User: The binder is a nanobody, and the surface it covers is a patch of strands and loops with a short piece of helix at its edge. The target is ribonuclease P protein component 1 from the DPANN group. What does that patch offer?
Target sequence: MKKTTIYPHELIGEKIVIVASKNPFNLSISGRVVDETKSTIVVEQKDTKKRLFKNNITIKLVRNGQIINGQELAKRPEERLKGK
Starting nanobody sequence: EVQLVESGGGLVQPGGSLRLSCTTSTSNVIIIYSGWYRQAPGKQRELVASIDSDGDIYYADSMKGRFTISRDNARNTVFLEMNNLTTEDTAVYYCNAVIFYGGGLPQEYWGQGTQVTVSS

Here is the predicted structure of the unmutated complex.
Amino acid sequence: MKKTTIYPHELIGEKIVIVASKNPFNLSISGRVVDETKSTIVVEQKDTKKRLFKNNITIKLVRNGQIINGQELAKRPEERLKGK
Amino acid sequence: EVQLVESGGGLVQPGGSLRLSCTTSTSNVIIIYSGWYRQAPGKQRELVASIDSDGDIYYADSMKGRFTISRDNARNTVFLEMNNLTTEDTAVYYCNAVIFYGGGLPQEYWGQGTQVTVSS
């Protein structure tokens, strides 16, 4: 089983897929994270950028297949590195 | 109800080629993401290649140039062509997809894996 509590230090540069969203218009989004705040990420798919609230989504990291609940990402990047 | 059906694995000599296939079991799906991952004994699962609904393709750096991912949308089938195989490519290869089916939320599916063994 690929269970991990280690999240990326920063999401910028990661390719992701939205696997769940409270806003159904976000369910087809797959792309690269180009910006991140405490509560949001911006995903670029082709030439389109969309800002998503972390609390509303669950993502798949393409690099390793990890599924991450967006609420777990709502910490500052340095806190995520420490596993808090 | 939705299943990913893998085929094409097996034993091959170094320098050889294999083509893996992954077919979605139902025809009324929208596939948002398809990918091939592999896992060798004692190692973490790693991406091999992926393709999304827009046709955007991504390869892990170590696979670039030897492996090709492609898709047949009419048959809901994703292929992985593997060329110039070495013993380092020995692993279980997993098909992975994120699929929207019916009126529900998209869900992630994994195949059961197909063994690829490169050995003389």

Reply: Grease ringed by positive charge. On the target, Val17, Val19 and Val62 offer hydrophobic surface, with Leu27 on the helix. Lys15, Lys46 and Lys60 bring charge, while Ser30 and exposed backbone can hydrogen-bond. Numbering is sequential along each chain. Structures and effects alike come from a prediction model, not from measurement, and real binding may differ. The starting nanobody is not placed with confidence, so its own contacts can't be trusted.

User: Begin with mutant E108D, in the binder's CDR3 loop. It keeps the negative charge on a shorter side chain. What happens?

Reply: The change is computed to be favorable, and E108D becomes the current lead. Binder Asp108 now forms a salt bridge with target Lys60 and rests against Ile67. An acid plausibly suits this lysine, but Glu is an acid too. With no reliable starting pose, the contacts don't explain why the shorter one does better.

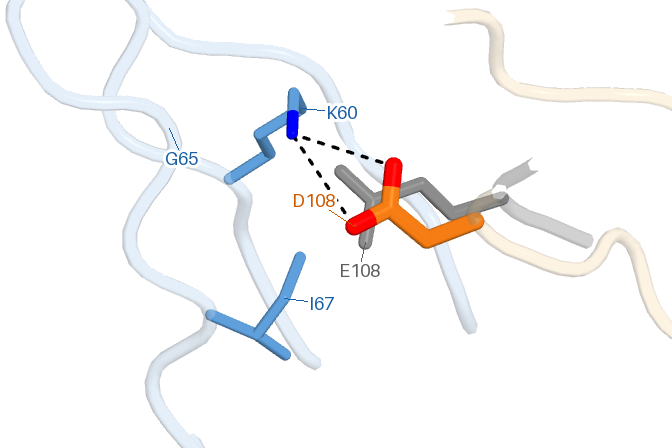
Close-up of E108D, with the old side chain in gray, the new one in orange and target residues Lys60, Gly65 and Ile67 in blue. In every panel, a dashed line is a polar contact in that particular model; the text follows the consensus of the predictions, so the two can differ.

User: Next, two changes in CDR2 on that lead: D56S+Y58K. Does swapping an acid for Ser and an aromatic for Lys matter?

Reply: The pair is computed to be about neutral, so E108D stays the current lead. Binder Tyr58 lies against target Lys15; its Lys replacement sits near target Arg32, a like charge. Asp56 has only a slight contact with Lys46, and Ser56 a slight one with Lys15. Meanwhile binder Asp52 picks up a salt bridge with Lys15, which may offset the poorly matched Lys58.

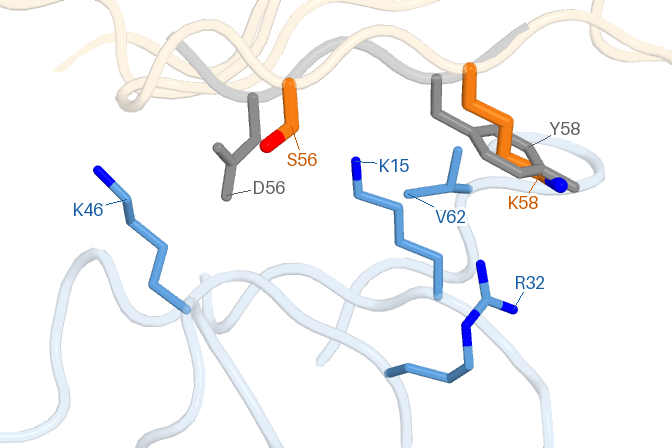
Close-up of D56S+Y58K, with target residues Lys15, Arg32, Lys46 and Val62.

User: Now D52F+P106V, one change in CDR2 and one in CDR3. Asp52 gives way to a large aromatic, Pro106 to Val. Better or worse?

Reply: This mutant is predicted to stabilize the complex, and both changes enter the current lead. Asp52 hydrogen-bonds to target Ser30; Phe52 gives that up but spreads over Lys15, Ser30 and Val62. Val106 makes fuller contact with Val19 and Leu27 than Pro106 does. Binder Asp56 also gains a salt bridge with Lys15. The added hydrophobic contact probably helps, though the two changes can't be separated.

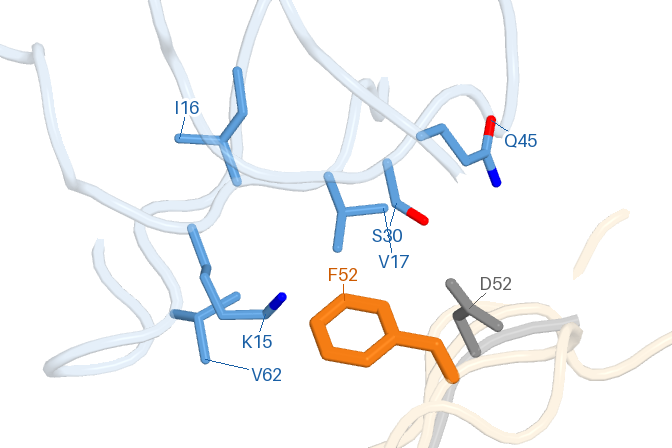
Close-up of D52F, with target residues Lys15, Ile16, Val17, Ser30, Gln45 and Val62.

User: Take Y33D+D56E+N96H, which touches all three CDRs. Could an acid at 33 pair with the target's lysines?

Reply: It does pair with one, yet the mutant is computed to be strongly unfavorable, and the lead is unchanged. Tyr33 in CDR1 covers target Val17, Lys60 and Val62; Asp33 keeps only Lys60, through a salt bridge. Glu56 loses Asp56's salt bridge with Lys15, and His96 trades Asn96's hydrogen bond to Lys60 for contact with Gly65. The whole pose shifts, costing Phe52 its hold on Val62. One likely reason is that a small charged group can't replace Tyr's cover over the valines.

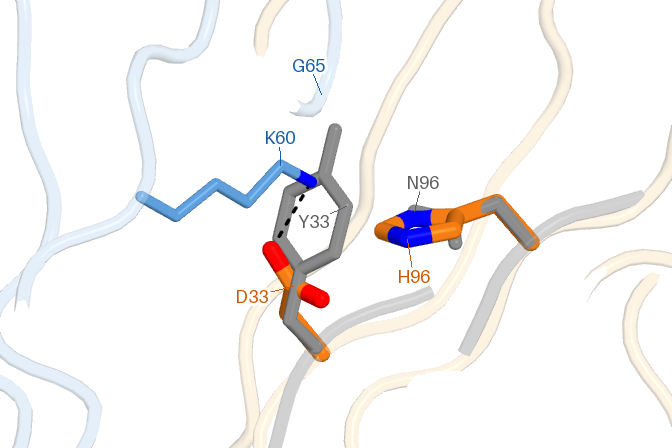
Close-up of Y33D and N96H, the old binder laid onto the new pose, with target residues Lys60 and Gly65.

User: What about I32P+N96G, in CDR1 and CDR3? Pro stiffens a loop and Gly loosens one.

Reply: The mutant is predicted to destabilize the complex by a wide margin, so the current lead holds. In the lead, Ile32 leans on target Ser28 and Asn96 hydrogen-bonds to Lys60. With both replaced, the model finds no placement it trusts. Gly96 has no side chain to make that hydrogen bond, which may contribute, but the share of each change is unknown.

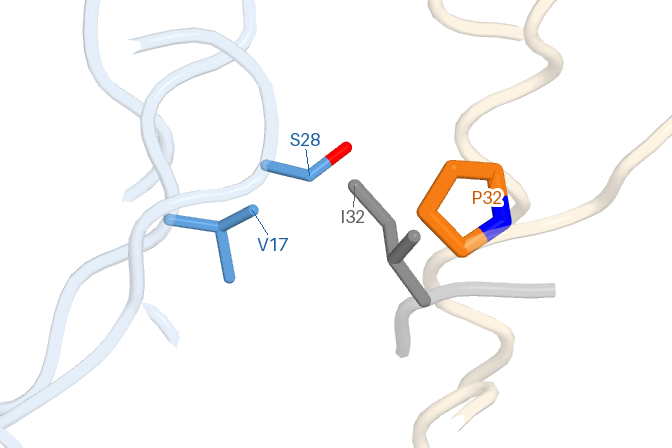
Close-up of I32P, with target residues Val17 and Ser28.

User: Then Y33K+D56G: position 33 again, now with a positive charge, and Gly in CDR2. How does that fare?

Reply: Very poorly: the pair is computed to be strongly unfavorable, and the lead stays put. Tyr33 lies over Val17, Lys60 and Val62, and Asp56 is salt-bridged to Lys15. Neither contact can be traced in the mutant, whose pose isn't reliable. Lys33 would bring positive charge toward a lysine, a plausible source of trouble.

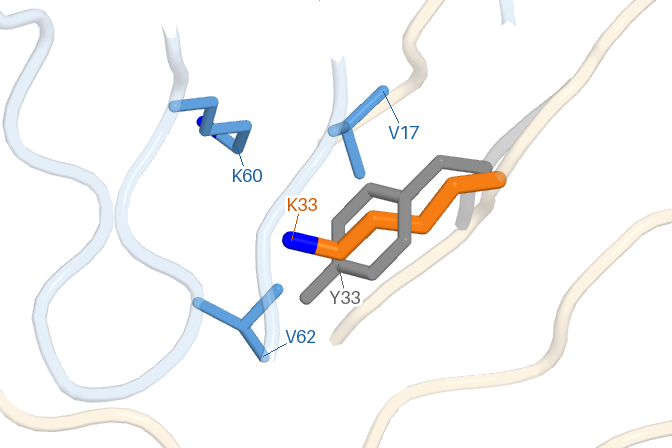
Close-up of Y33K, the variant laid onto the earlier design's pose, with target residues Val17, Lys60 and Val62.

User: Consider I32D+F52W+G104P, one change per CDR. Trp at 52 is still aromatic, only larger. Does it pass?

Reply: No, this mutant is predicted to destabilize the complex strongly, and nothing carries forward. Before the changes, Ile32 touches Ser28, Phe52 covers Lys15, Ser30 and Val62, and Gly104 grazes Leu27. Afterward there is no dependable pose to read. Trp's extra bulk, Pro's rigidity or the charge at 32 could each be to blame, and the contacts don't say which.

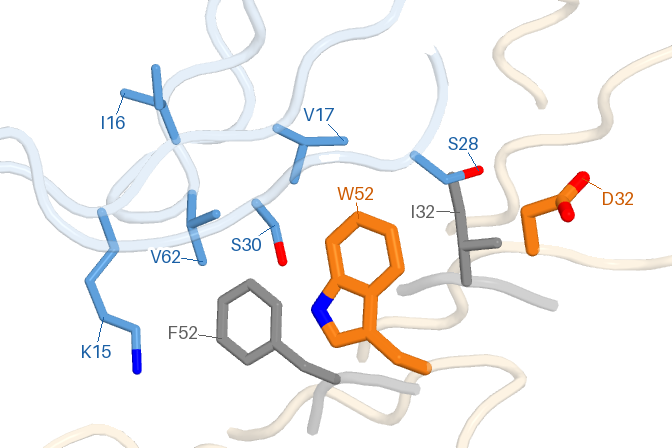
Close-up of I32D and F52W, with target residues Lys15, Ile16, Val17, Ser28, Ser30 and Val62.

User: Another triple: I32Q+D54Y+Y58N. CDR1 turns polar, and in CDR2 an aromatic appears at 54 while one leaves 58. What is the verdict?

Reply: The combination is computed to be favorable, and all three changes join the current lead. Tyr54 now hydrogen-bonds to the backbone of target Ser30 and covers Ser30, Gln45 and Lys46, where Asp54 met only Lys46. Asn58 hydrogen-bonds to Lys15 and reaches Val62. Gln32 touches Leu27 and Ser28 only lightly, and Asp56 loses its salt bridge with Lys15. Tyr's broader reach, both polar and aromatic, may outweigh those losses.

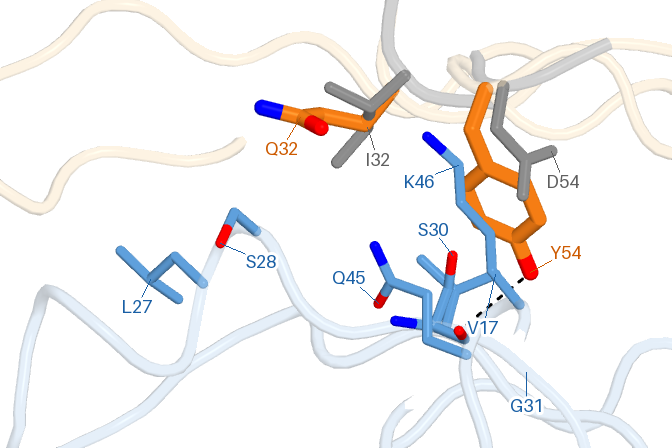
Close-up of I32Q and D54Y, with target residues Val17, Leu27, Ser28, Ser30, Gly31, Gln45 and Lys46.

User: On that lead, I57R+F100L: Arg in CDR2 and a smaller hydrophobic residue in CDR3. Any effect?

Reply: The mutant is predicted to stabilize the complex, and both changes are kept. Leu100 stays against target Leu27, as Phe100 does. Ile57 has no steady partner, and Arg57 merely brushes Lys15, a like charge that is unlikely to be the benefit. The contacts don't really account for the gain.

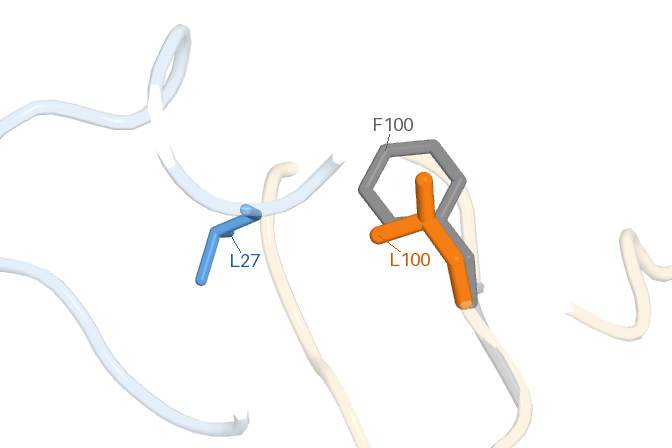
Close-up of F100L, with target residue Leu27.

User: Y54D+N96W puts Asp back at 54 and a bulky aromatic at 96. How does the lead take it?

Reply: Badly. The pair is computed to be strongly unfavorable and is dropped. Tyr54's contacts with Ser30, Gln45 and Lys46 and Asn96's hydrogen bond to Lys60 are what is at stake, and the mutant has no trustworthy pose. Trp can't readily stand in for a small polar Asn, but Y54D may matter just as much.

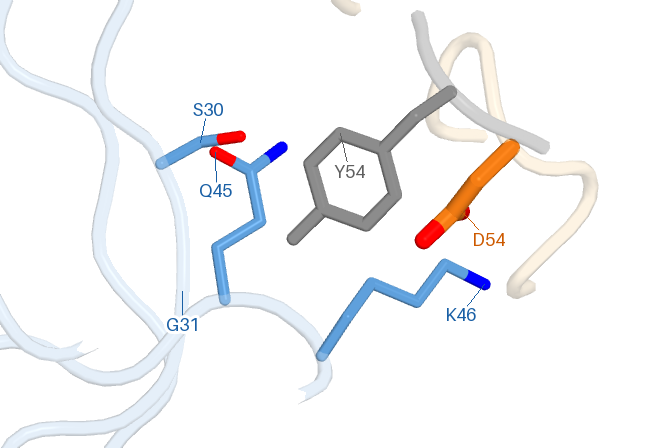
Close-up of Y54D, with target residues Ser30, Gly31, Gln45 and Lys46.

User: And Q32I+Y54D, which restores the earlier residues at both positions while Asn58 stays?

Reply: That is predicted to destabilize the complex by a large amount, so the lead keeps Gln32 and Tyr54. Ile32 does regain contact with Ser28, but Asp54 reaches only Lys46, losing Ser30 and Gln45. Around them, Asn58 swaps Val62 for Lys15 and Phe52 leaves Gly31. Asp is probably too small to span what Tyr covers.

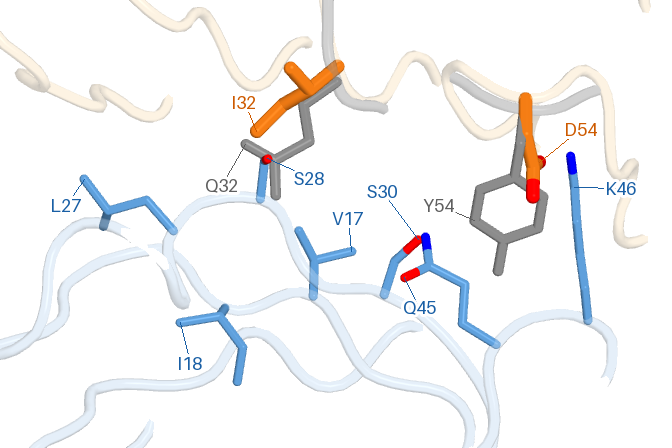
Close-up of Q32I and Y54D, with target residues Val17, Ile18, Leu27, Ser28, Ser30, Gln45 and Lys46.

User: Try Q32M+Y54E, then. Glu is longer than Asp, and Met is flexible and greasy.

Reply: The mutant is computed to be strongly unfavorable, and the lead doesn't move. Met32 makes good contact with Leu27, but Glu54 only grazes Ser30 and Gln45, and Asn58 loses Val62. The extra length evidently doesn't replace Tyr's aromatic surface, though Met32 can't be cleared of blame.

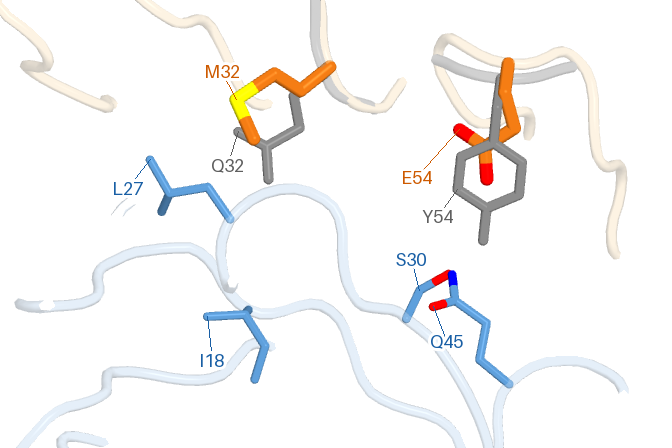
Close-up of Q32M and Y54E, the old binder laid onto the new pose, with target residues Ile18, Leu27, Ser30 and Gln45.

User: N96H+G104T stays within CDR3. His can also hydrogen-bond, and Thr is small. Is that tolerated?

Reply: It isn't: the pair is predicted to destabilize the complex greatly, and it is set aside. Asn96's hydrogen bond to Lys60 and Gly104's light touch on Leu27 both disappear from view, since the pose is unreliable. Either His's larger ring or the side chain added at 104 could be responsible.

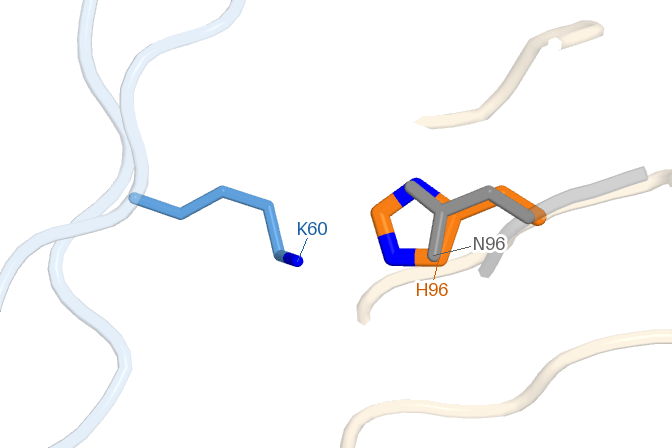
Close-up of N96H, with target residue Lys60.

User: F52L+N96D keeps 52 hydrophobic and gives 96 a charge that could meet Lys60. What comes of it?

Reply: The mutant is computed to be strongly unfavorable despite a new salt bridge between Asp96 and Lys60, so the lead stands. Phe52 covers Lys15, Val17, Ser30, Gly31 and Val62; Leu52 holds only Ser30. Tyr54 loses its contacts with Ser30, and Tyr37, in the framework, lets go of Val62. Asp56 regains its salt bridge with Lys15. The smaller, non-aromatic Leu probably leaves too much uncovered.

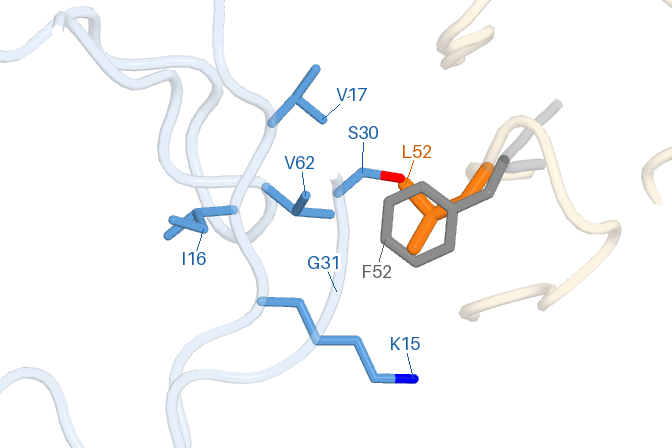
Close-up of F52L, with target residues Lys15, Ile16, Val17, Ser30, Gly31 and Val62.

User: Now G104D+D108Y, which moves the acid in CDR3 from one position to another. Does the location matter?

Reply: It seems to, because this pair is predicted to destabilize the complex strongly, and it isn't adopted. Asp108's salt bridge with Lys60 goes with the acid, and no confident placement shows Asp104 making up for it. Tyr has no negative charge to offer the lysine, a likely part of the loss, but Gly104 is changed too.

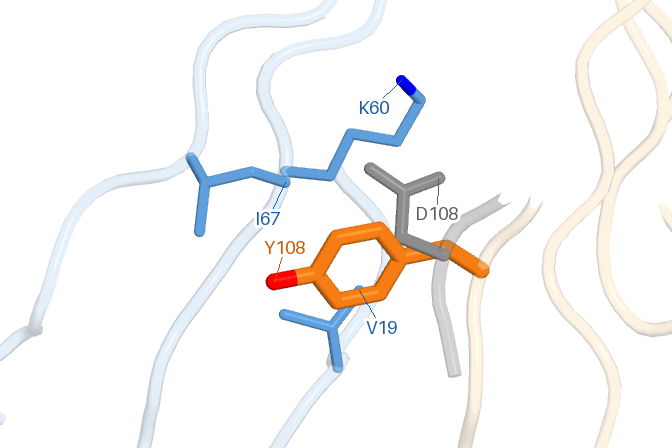
Close-up of D108Y, with target residues Val19, Lys60 and Ile67.

User: F52T+V98L, in CDR2 and CDR3: one side chain shrinks and the other grows slightly. Where does this land?

Reply: It is computed to be strongly unfavorable, and the lead is retained. Leu98 touches Val17, Val19 and Lys60 just as Val98 does. Thr52, however, has only a slight contact with Ser30, and Tyr54 loses both Ser30 and Lys46. That points toward the lost aromatic at 52, without proving it.

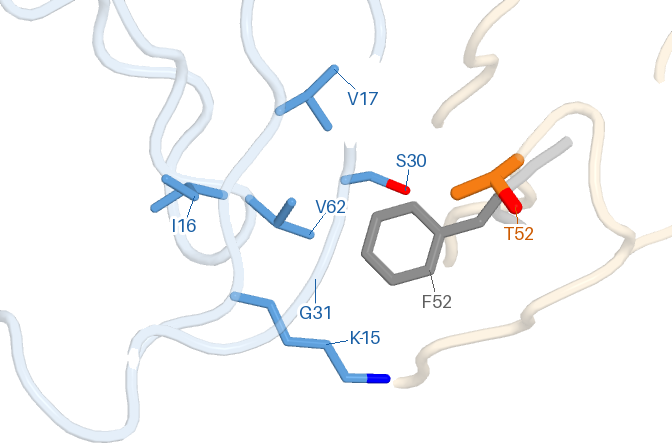
Close-up of F52T, with target residues Lys15, Ile16, Val17, Ser30, Gly31 and Val62.

User: So which design is best overall, and how does it compare with the start?

Reply: The best is the mutant reached with I57R+F100L, carrying E108D, D52F, P106V, I32Q, D54Y and Y58N as well. It is computed to be far more favorable than the start, and its interface is predicted with confidence.
Final nanobody sequence: EVQLVESGGGLVQPGGSLRLSCTTSTSNVIIQYSGWYRQAPGKQRELVASIFSYGDRNYADSMKGRFTISRDNARNTVFLEMNNLTTEDTAVYYCNAVILYGGGLVQDYWGQGTQVTVSS

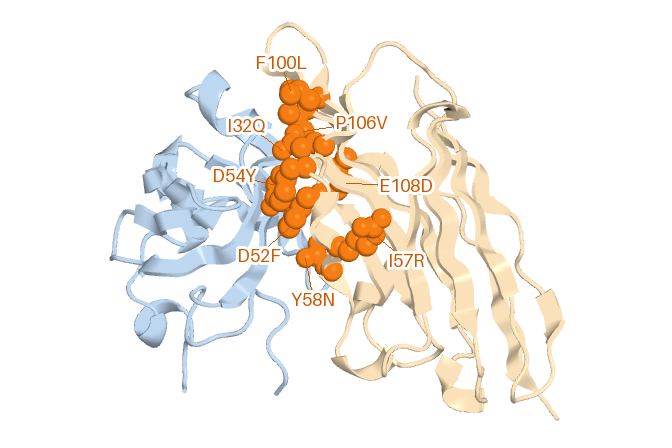
The whole final complex, with the target in pale blue, the binder in pale orange and the side chains that differ from the start as orange spheres.

User: What does this target want from a binder, then?

Reply: The predictions favor broad aromatic cover flanked by a few well-placed polar groups. In CDR2, Phe52 spans Lys15 to Val62, and Trp, Leu and Thr there all appear in strongly unfavorable mutants. Tyr54 suits Ser30, Gln45 and Lys46; Asp and Glu fall short in every later pairing. Asn58 serves Lys15 and Val62, whereas Lys58 brings no gain.

In CDR1, Tyr33 covers Val17, Lys60 and Val62, and neither charge tried there does well. In CDR3, Asp108 answers Lys60, and Asn96 adds a hydrogen bond to it. Asp96 forms a salt bridge instead, yet its mutant still fares badly, as do those with His, Gly or Trp. Val98, Leu100 and Val106 supply modest hydrophobic contacts with Val17, Val19 and Leu27. Gly104 is best left alone, since Pro, Thr and Asp all come with large predicted losses.

The framework helps too: Tyr37, Arg45 and Leu47 hydrogen-bond along Val62 to Asn64, and Trp110 rests on Gly65.

So avoid trading aromatic cover for a lone charge, even beside a lysine. Asp56's salt bridge with Lys15 looks dispensable, as the lead improves without it. Most changes came in groups, so the blame at any single position remains an inference.